Mutational analysis of a nanobody against a DUF2218 domain-containing protein

The target was a DUF2218 domain-containing protein from Mycobacteriales, possibly represented by a single domain. The binding site covered several β-strands and their adjoining loops.

Target sequence: MTHTVESVAVVQLDRAARYGKQLVSHLGRRTGSDWSQDDGSGWIDLDGGRATVAVENDGLALRLEAPHEDLDRLENVLGGHLARFVAVPAFSVVWTRSDNTAGSRQQNA

Starting binder, a 114-residue nanobody (VHH): QVQLVESGGGLVQAGGSLRLSCAASGSIVSIYSMGWYRQAPGKQRELVAAIFGDGYILYADSVKGRFTLSRDNAKNTVYLQMNSLKPEDTAVYYCNVANYSEYWGQGTQVTVSS

Modelled complex:
Amino acid sequence: MTHTVESVAVVQLDRAARYGKQLVSHLGRRTGSDWSQDDGSGWIDLDGGRATVAVENDGLALRLEAPHEDLDRLENVLGGHLARFVAVPAFSVVWTRSDNTAGSRQQNA
Amino acid sequence: QVQLVESGGGLVQAGGSLRLSCAASGSIVSIYSMGWYRQAPGKQRELVAAIFGDGYILYADSVKGRFTLSRDNAKNTVYLQMNSLKPEDTAVYYCNVANYSEYWGQGTQVTVSS
Repeated sequence: MTHTVESVAVVQLDRAARYGKQLVSHLGRRTGSDWSQDDGSGWIDLDGGRATVAVENDGLALRLEAPHEDLDRLENVLGGHLARFVAVPAFSVVWTRSDNTAGSRQQNA
Repeated sequence: QVQLVESGGGLVQAGGSLRLSCAASGSIVSIYSMGWYRQAPGKQRELVAAIFGDGYILYADSVKGRFTLSRDNAKNTVYLQMNSLKPEDTAVYYCNVANYSEYWGQGTQVTVSS
């Protein structure tokens, strides 16, 4: 029996729409994605899960839904790529999960 | 300096209801991502519910169907309506601006007796 868990991360960053579009376009190349410029948001089909990326105030909200066993991998895919795109020291992405298991962290050196 | 003030906690019997409020004070800034967390004695703080800028609401699995989060943007306030309360909901409830602030409010105690 497979059930999904939601995992979310909210980050502050300048040019959030630019990075959000970049993230959605890059990760959705093989499996599907869309970015709405008017909404400042998009979605990504991921192997085993589904993500939403949205501009929120002065940052990005990342939302991920996947089976529990895929969450660590997919959190690292989303957060790791975003951290590399932003490329600012100490920038980090920290995940919080709906089942209250510990979410992962991705951080630049 | 932004301050978060929780209110509405109290003692209630199992099956009862409470409504918590979290008001942000300080500079007038629209606060889009706000959430409720709770911590029982000897346990780690855990997510209860969070609302995002686009209106999407995330609930922890343990409270889905019983708790409802809402927001009044004009007052920079979020509300947590807690229905069908259980003794395991007993905790100090904190609000936080999700991932935008390291500051936590003072918390409001919710005690559910059997």

All structures and binding outcomes were computed predictions, and none was tested experimentally. Numbering is sequential along each chain and follows no antibody scheme.

In the starting model, the binder's CDR2 lay across the strands at target Glu6, Val8, Ala61 and Arg63. CDR1 met target Glu56 and Asn57, CDR3 reached target Val10 and Gln12, and the framework touched target Thr96, Ser98 and Asn100. Each variant was made from, and compared with, the best binder so far, termed the reference.

Variant 1. The Gly53Ser mutation in CDR2 was predicted to hurt binding severely. Binder Gly53 had made a backbone hydrogen bond to target Glu56, whereas the variant could not be placed reliably on the target. Serine can form the same backbone bond, so the contacts did not explain the loss.

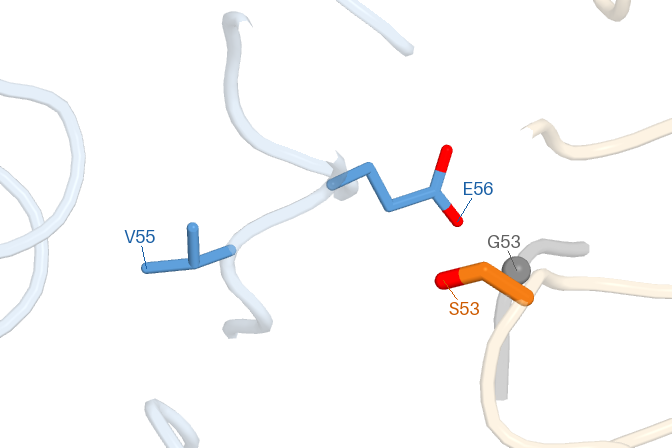
Gly53Ser near target Val55 and Glu56, with the old side chain in gray, the new one in orange and target residues in blue. These views use one predicted model apiece and draw its polar contacts as dashes; only those that persist from model to model count as bonds in the text.

Variant 2. Tyr32Leu in CDR1 was combined with Tyr56Arg in CDR2, and predicted affinity worsened sharply. Binder Tyr32 had rested against target Glu56 and Asn57, while binder Tyr56 had hydrogen-bonded to target Glu6 and lain against target Arg63. No dependable complex emerged. An arginine beside target Arg63 may have been repelled, although neither mutation was tested alone.

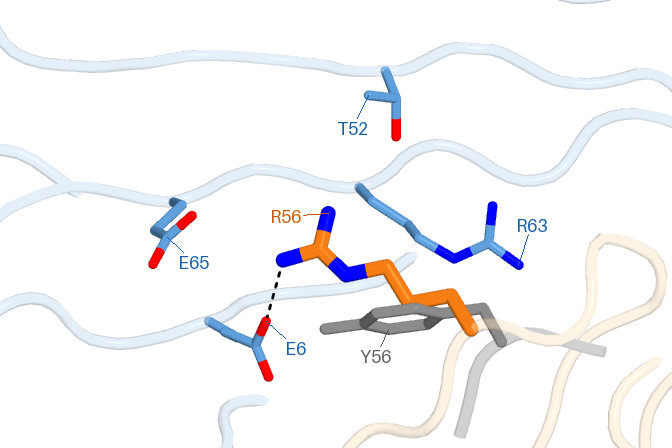
Tyr56Arg with target Glu6, Thr52, Arg63 and Glu65.

Variant 3. Under Leu58Phe in CDR2 and Tyr100Arg in CDR3, modelled binding was better. Binder Phe58 kept the leucine's contacts with target Glu6 and Val8 and extended to Ser98. Binder Arg100 exchanged the tyrosine's packing against target Val10 and Gln12 for a salt bridge to target Asp58. In the framework, Asp61 engaged target Ser98 more fully, and Glu46 gained a hydrogen bond to target Asn100 as Leu47 lost one. The broader ring, the new charge pair or both could have been responsible. This variant became the reference.

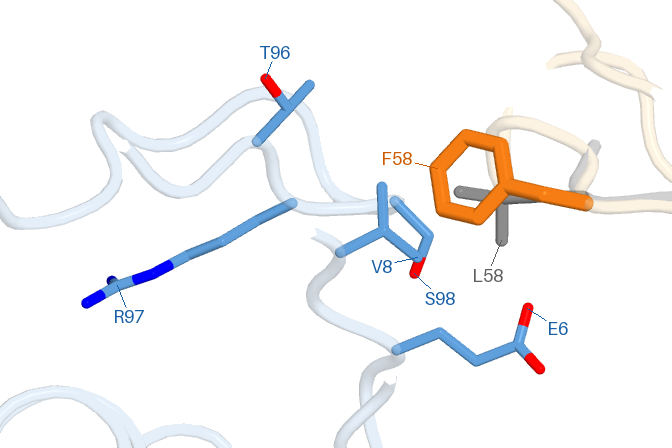
Leu58Phe with target Glu6, Val8, Thr96, Arg97 and Ser98.

Variant 4. Ile31Lys in CDR1 was a probable improvement in computed binding. Like the isoleucine, binder Lys31 lay against target Asn57, but their hydrogen bond now joined the two backbones. Binder Tyr32 also gained contact with target Asp58, and binder Phe58 with target Arg97. The lysine formed no salt bridge, so the benefit may have come from better seating of the loop. The mutation was carried forward in the new reference.

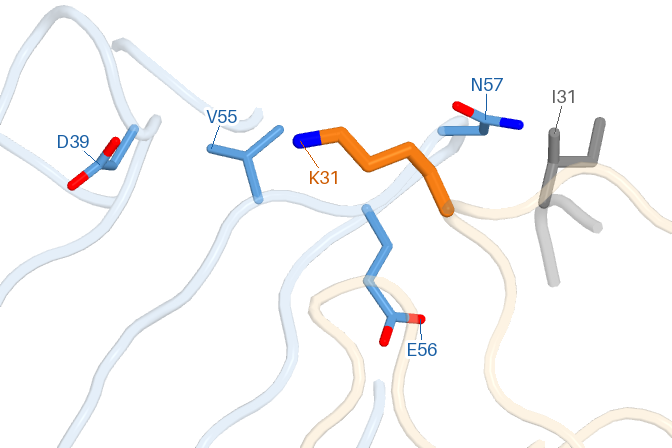
Ile31Lys with target Asp39, Val55, Glu56 and Asn57.

Variant 5. The Phe58Trp and Arg100Lys mutations together were predicted to hurt binding severely. Binder Phe58 had fitted against target Glu6, Val8, Arg97 and Ser98, and binder Arg100 had touched target Gln12 while pairing with target Asp58. The variant had no well-defined binding mode, although both substitutions preserved chemical class. Tryptophan may have been too bulky, or lysine a poor substitute for arginine's broad guanidinium group.

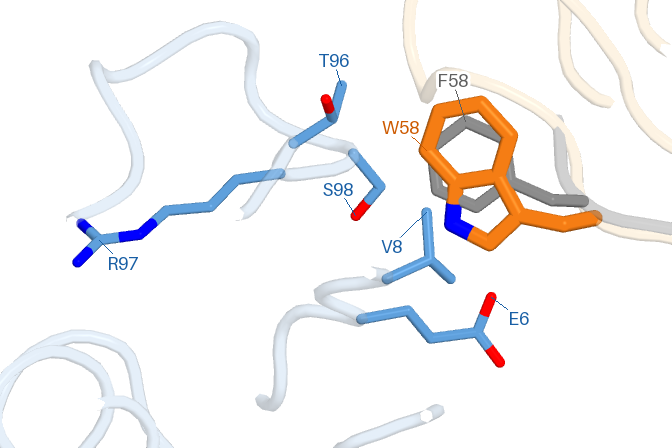
Phe58Trp with target Glu6, Val8, Thr96, Arg97 and Ser98.

Variant 6. Lys31Tyr was paired with Arg100Thr, and predicted affinity worsened. Binder Tyr31 retained a backbone hydrogen bond to target Asn57 but no longer packed against it. Binder Thr100, short and uncharged, made no persistent contact, giving up the salt bridge to target Asp58 and the contact with Gln12. Losses at either position could have accounted for the decline.

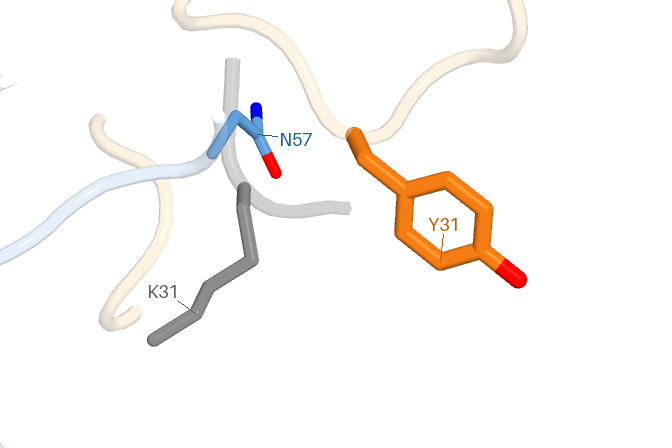
Lys31Tyr beside target Asn57, with the old binder superimposed on the new pose.

Variant 7. Under Asp54Asn and Tyr56Arg, both in CDR2, modelled binding was far worse. In the reference, binder Asp54 had formed a salt bridge with target Arg63, and binder Tyr56 had contacted both that arginine and target Glu6. The variant gave no trustworthy pose. Removing a negative charge and adding a positive one beside target Arg63 plausibly spoiled the electrostatic match, though the two effects were not separated.

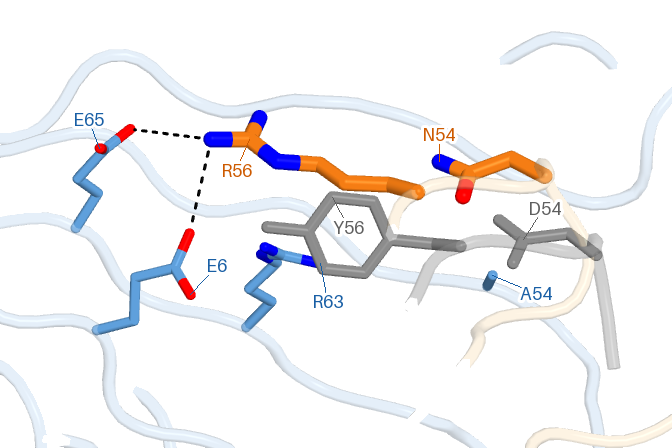
Asp54Asn and Tyr56Arg with target Glu6, Ala54, Arg63 and Glu65.

Variant 8. Gly53Ser, repeated on the current reference, was probably neutral for computed binding. Binder Ser53 kept the backbone hydrogen bond to target Glu56 and added a side-chain hydrogen bond and packing there, without net benefit. The contrast with variant 1 suggested that tolerance of serine depended on the rest of the interface, which had since changed. The reference kept glycine.

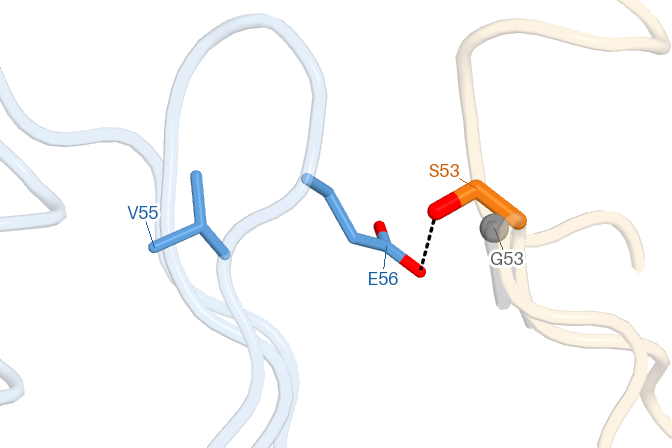
Gly53Ser with target Val55 and Glu56.

Variant 9. The Phe52Met mutation in CDR2 was predicted to hurt binding. The ring of binder Phe52 had covered target Val8, Val10, Ala61 and Arg63, whereas methionine only grazed target Val10, Glu56 and Ala61. Hydrophobicity alone therefore seemed insufficient. A flat, rigid ring probably matched this largely nonpolar strand surface better than a narrow, flexible chain.

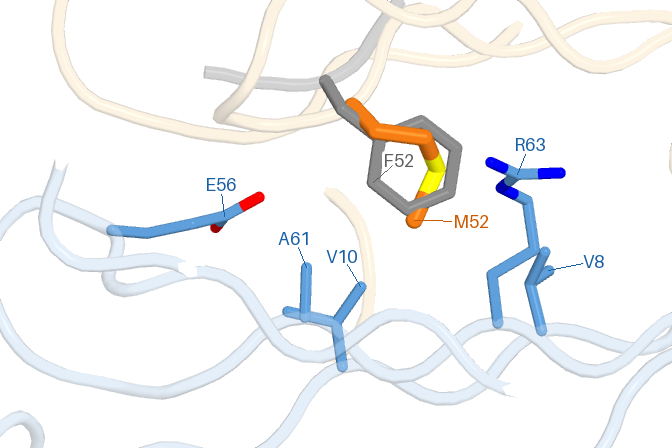
Phe52Met with target Val8, Val10, Glu56, Ala61 and Arg63.

Variant 10. Lys31Tyr and Phe52Met were introduced together, and predicted affinity fell steeply. Binder Tyr31 touched target Asn57 without the hydrogen bond between backbones. Binder Met52 retained only target Val8 from the phenylalanine's partners, and binder Phe58 lost contact with target Arg97. The decline exceeded that of Phe52Met alone, suggesting that Lys31Tyr carried its own cost in this setting.

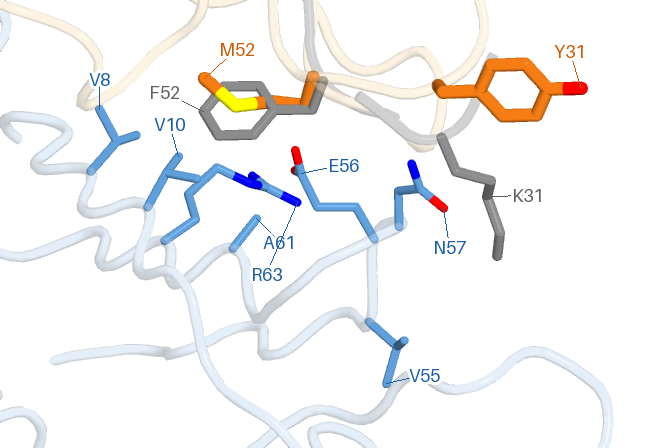
Lys31Tyr and Phe52Met with target residues including Val8, Val10, Asn57, Ala61 and Arg63.

Variant 11. Under Tyr32Ile, modelled binding was essentially unaffected. Binder Ile32 stayed against target Asn57 but did not reach target Asp58, and binder Lys31 lost its packing against target Asn57. An aromatic ring thus appeared dispensable here when a sizeable aliphatic side chain took its place. The mutation was not carried forward.

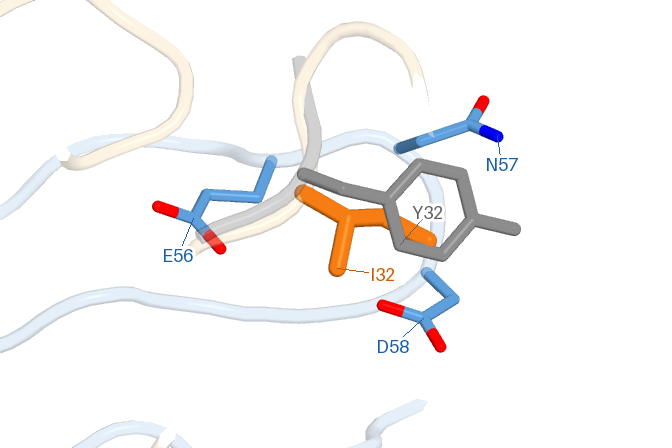
Tyr32Ile with target Glu56, Asn57 and Asp58.

Variant 12. Asp54Glu was a probable impairment of computed binding. Binder Glu54 preserved the salt bridge to target Arg63, but its longer side chain brought a negative charge close to target Glu56. The backbone hydrogen bond between binder Lys31 and target Asn57 also disappeared. Aspartate seemed long enough to reach the arginine while staying clear of the neighboring acid.

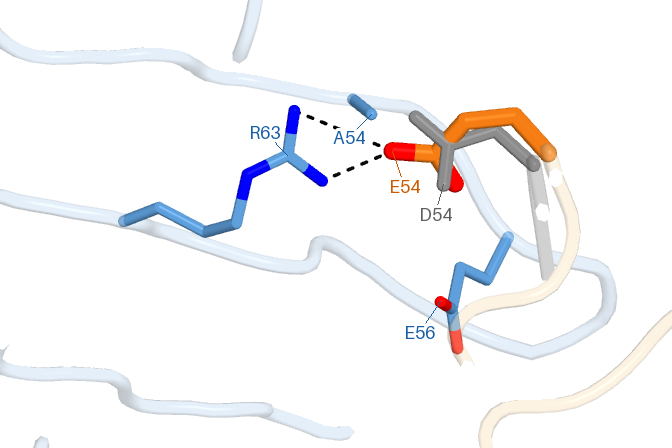
Asp54Glu with target Ala54, Glu56 and Arg63.

Variant 13. The Val29Leu mutation in CDR1 was predicted to be neutral for binding. Neither valine nor leucine made lasting contact with the target, so the slightly larger side chain presumably had nothing to engage. The reference was unchanged.

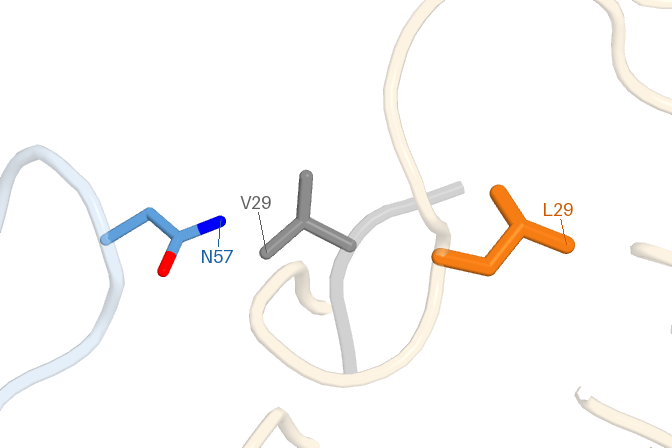
Val29Leu with target Asn57.

Variant 14. Phe52Asn was introduced, and predicted affinity worsened greatly. The variant could not be positioned with confidence. Asparagine is smaller than phenylalanine and polar, and it probably could not replace the ring's packing over target Val8, Val10, Ala61 and Arg63.

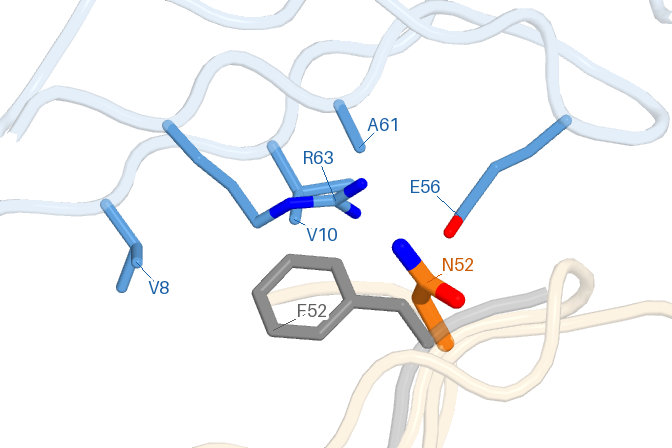
Phe52Asn superimposed on the earlier design's pose, with target Val8, Val10, Glu56, Ala61 and Arg63.

Variant 15. Under Val29Ser and Tyr32Ala, modelled binding was worse. Binder Ser29 brushed target Asn57, while binder Ala32 replaced the tyrosine's packing against target Asn57 and Asp58 with marginal contacts to Glu56 and Asn57. Binder Lys31 lost both its hydrogen bond and its packing with target Asn57, and binder Phe52 lost contact with target Val10. Since isoleucine had been tolerated, alanine may have been too small to support CDR1, although a contribution from Val29Ser could not be excluded.

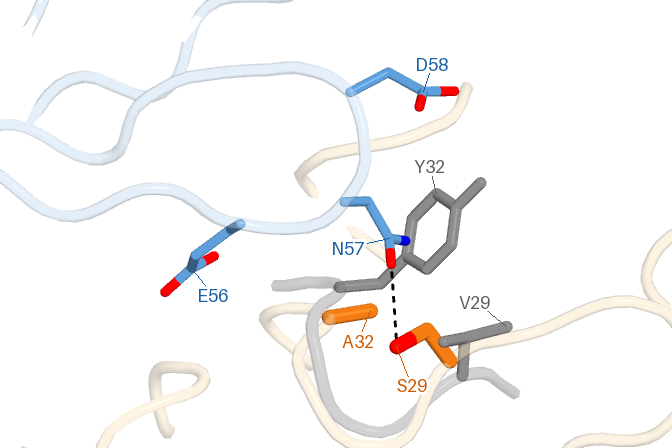
Val29Ser and Tyr32Ala with target Glu56, Asn57 and Asp58.

Variant 16. Phe52Tyr was a large impairment of computed binding. No reliable complex was obtained, even though the mutation added only a hydroxyl to the ring that had covered target Val8, Val10, Ala61 and Arg63. That group may have lacked room or been buried without a hydrogen-bonding partner. Aromatic character alone appeared insufficient at this position.

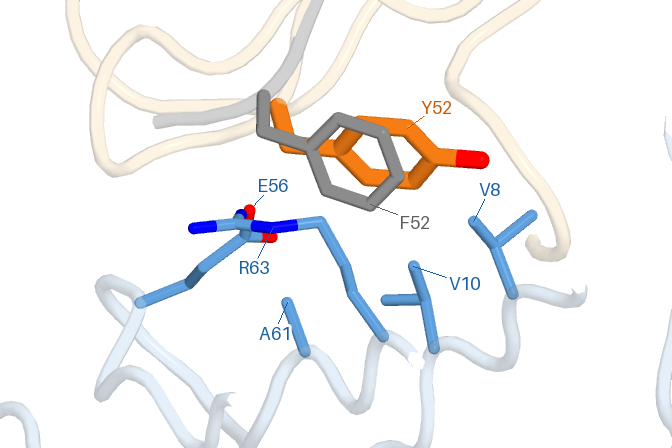
Phe52Tyr superimposed on the earlier design's pose, with target Val8, Val10, Glu56, Ala61 and Arg63.

Variant 17. The Ala98Met mutation in CDR3 was predicted to help binding. Binder Met98 lay against target Val10, as the alanine had, and acquired no new partner. The longer nonpolar side chain may have covered the valine more completely, though the contacts alone did not establish this. The variant became the reference.

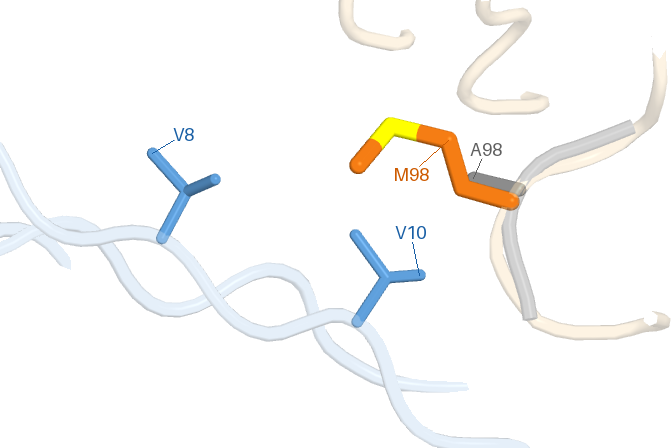
Ala98Met with target Val8 and Val10.

Variant 18. Phe52Asp was introduced, and predicted affinity dropped sharply. The model no longer settled on a credible binding mode. Burying a carboxylate where the ring had met target Val8, Val10 and Ala61 would cost both packing and hydration, and the nearby target Arg63 apparently did not compensate.

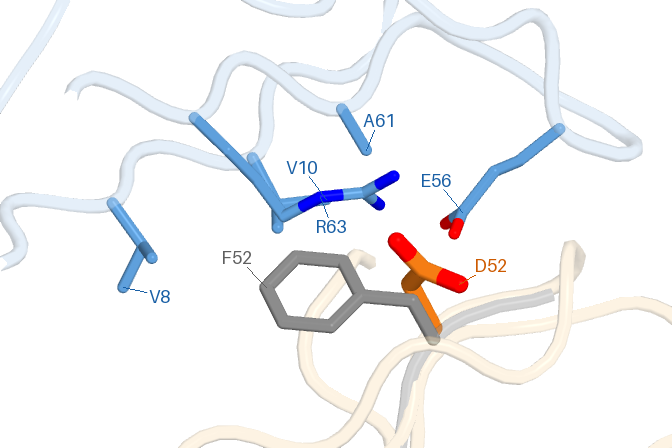
Phe52Asp superimposed on the earlier design's pose, with target Val8, Val10, Glu56, Ala61 and Arg63.

Variant 19. Under Ser30Thr in CDR1, modelled binding was about the same. Both side chains made only glancing contact with target Asn57, consistent with a peripheral position where an extra methyl group mattered little. Serine was retained.

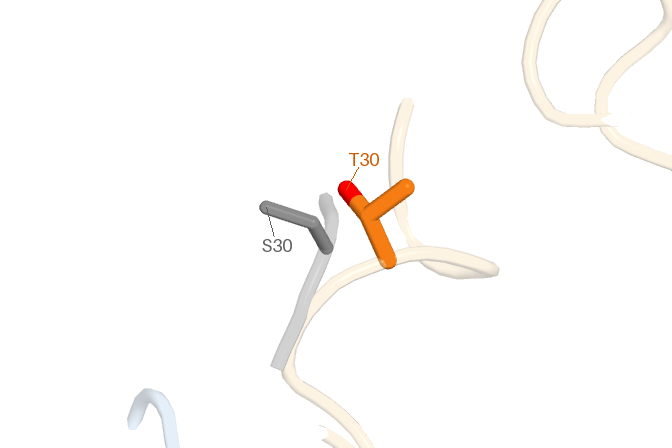
Ser30Thr, with no target residue close enough to be drawn.

The best design overall was variant 17, which carried Ile31Lys, Leu58Phe, Ala98Met and Tyr100Arg. Its predicted binding was far better than that of the starting nanobody, and its interface was modelled with confidence.

Final sequence: QVQLVESGGGLVQAGGSLRLSCAASGSIVSKYSMGWYRQAPGKQRELVAAIFGDGYIFYADSVKGRFTLSRDNAKNTVYLQMNSLKPEDTAVYYCNVMNRSEYWGQGTQVTVSS

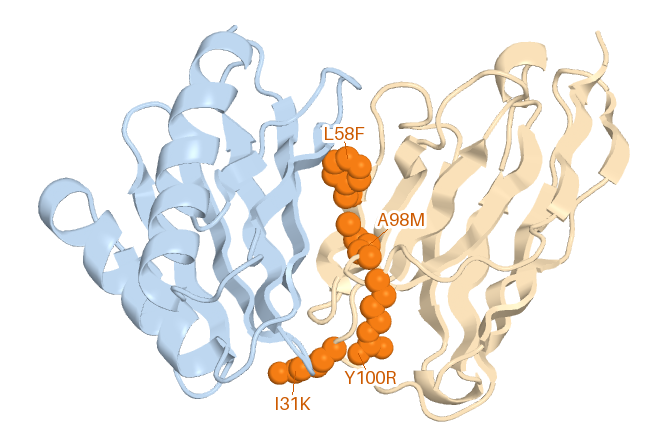
The whole final complex, with the target in pale blue, the binder in pale orange and side chains that differ from the start as orange spheres.

Taken together, the predictions favored a nonpolar center on the target's strands. Binder position 52 called for phenylalanine over target Val8, Val10, Ala61 and Arg63, and binder position 98 did better with methionine than alanine against target Val10. Binder Phe58 extended the packing toward target Arg97 and Ser98, although its benefit was seen only together with binder Arg100.

Around this center, the favored design paired binder Asp54 with target Arg63, binder Arg100 with target Asp58, and binder Tyr56 with target Glu6. In CDR1, lysine at position 31 and a substantial side chain at 32, either tyrosine or isoleucine, suited the target loop at Asn57. Framework Glu46, Leu47 and Asp61 met the target segment from Thr96 to Asn100 but were never varied, and conservative changes at binder positions 29 and 30 made little difference.

The predictions argued against replacing binder Phe52, even with tyrosine or methionine, and against lengthening binder Asp54 to glutamate. On the less certain evidence of paired mutations, they also disfavored tyrosine at binder position 31, alanine at 32, asparagine at 54, arginine at 56, tryptophan at 58, and lysine or threonine at 100.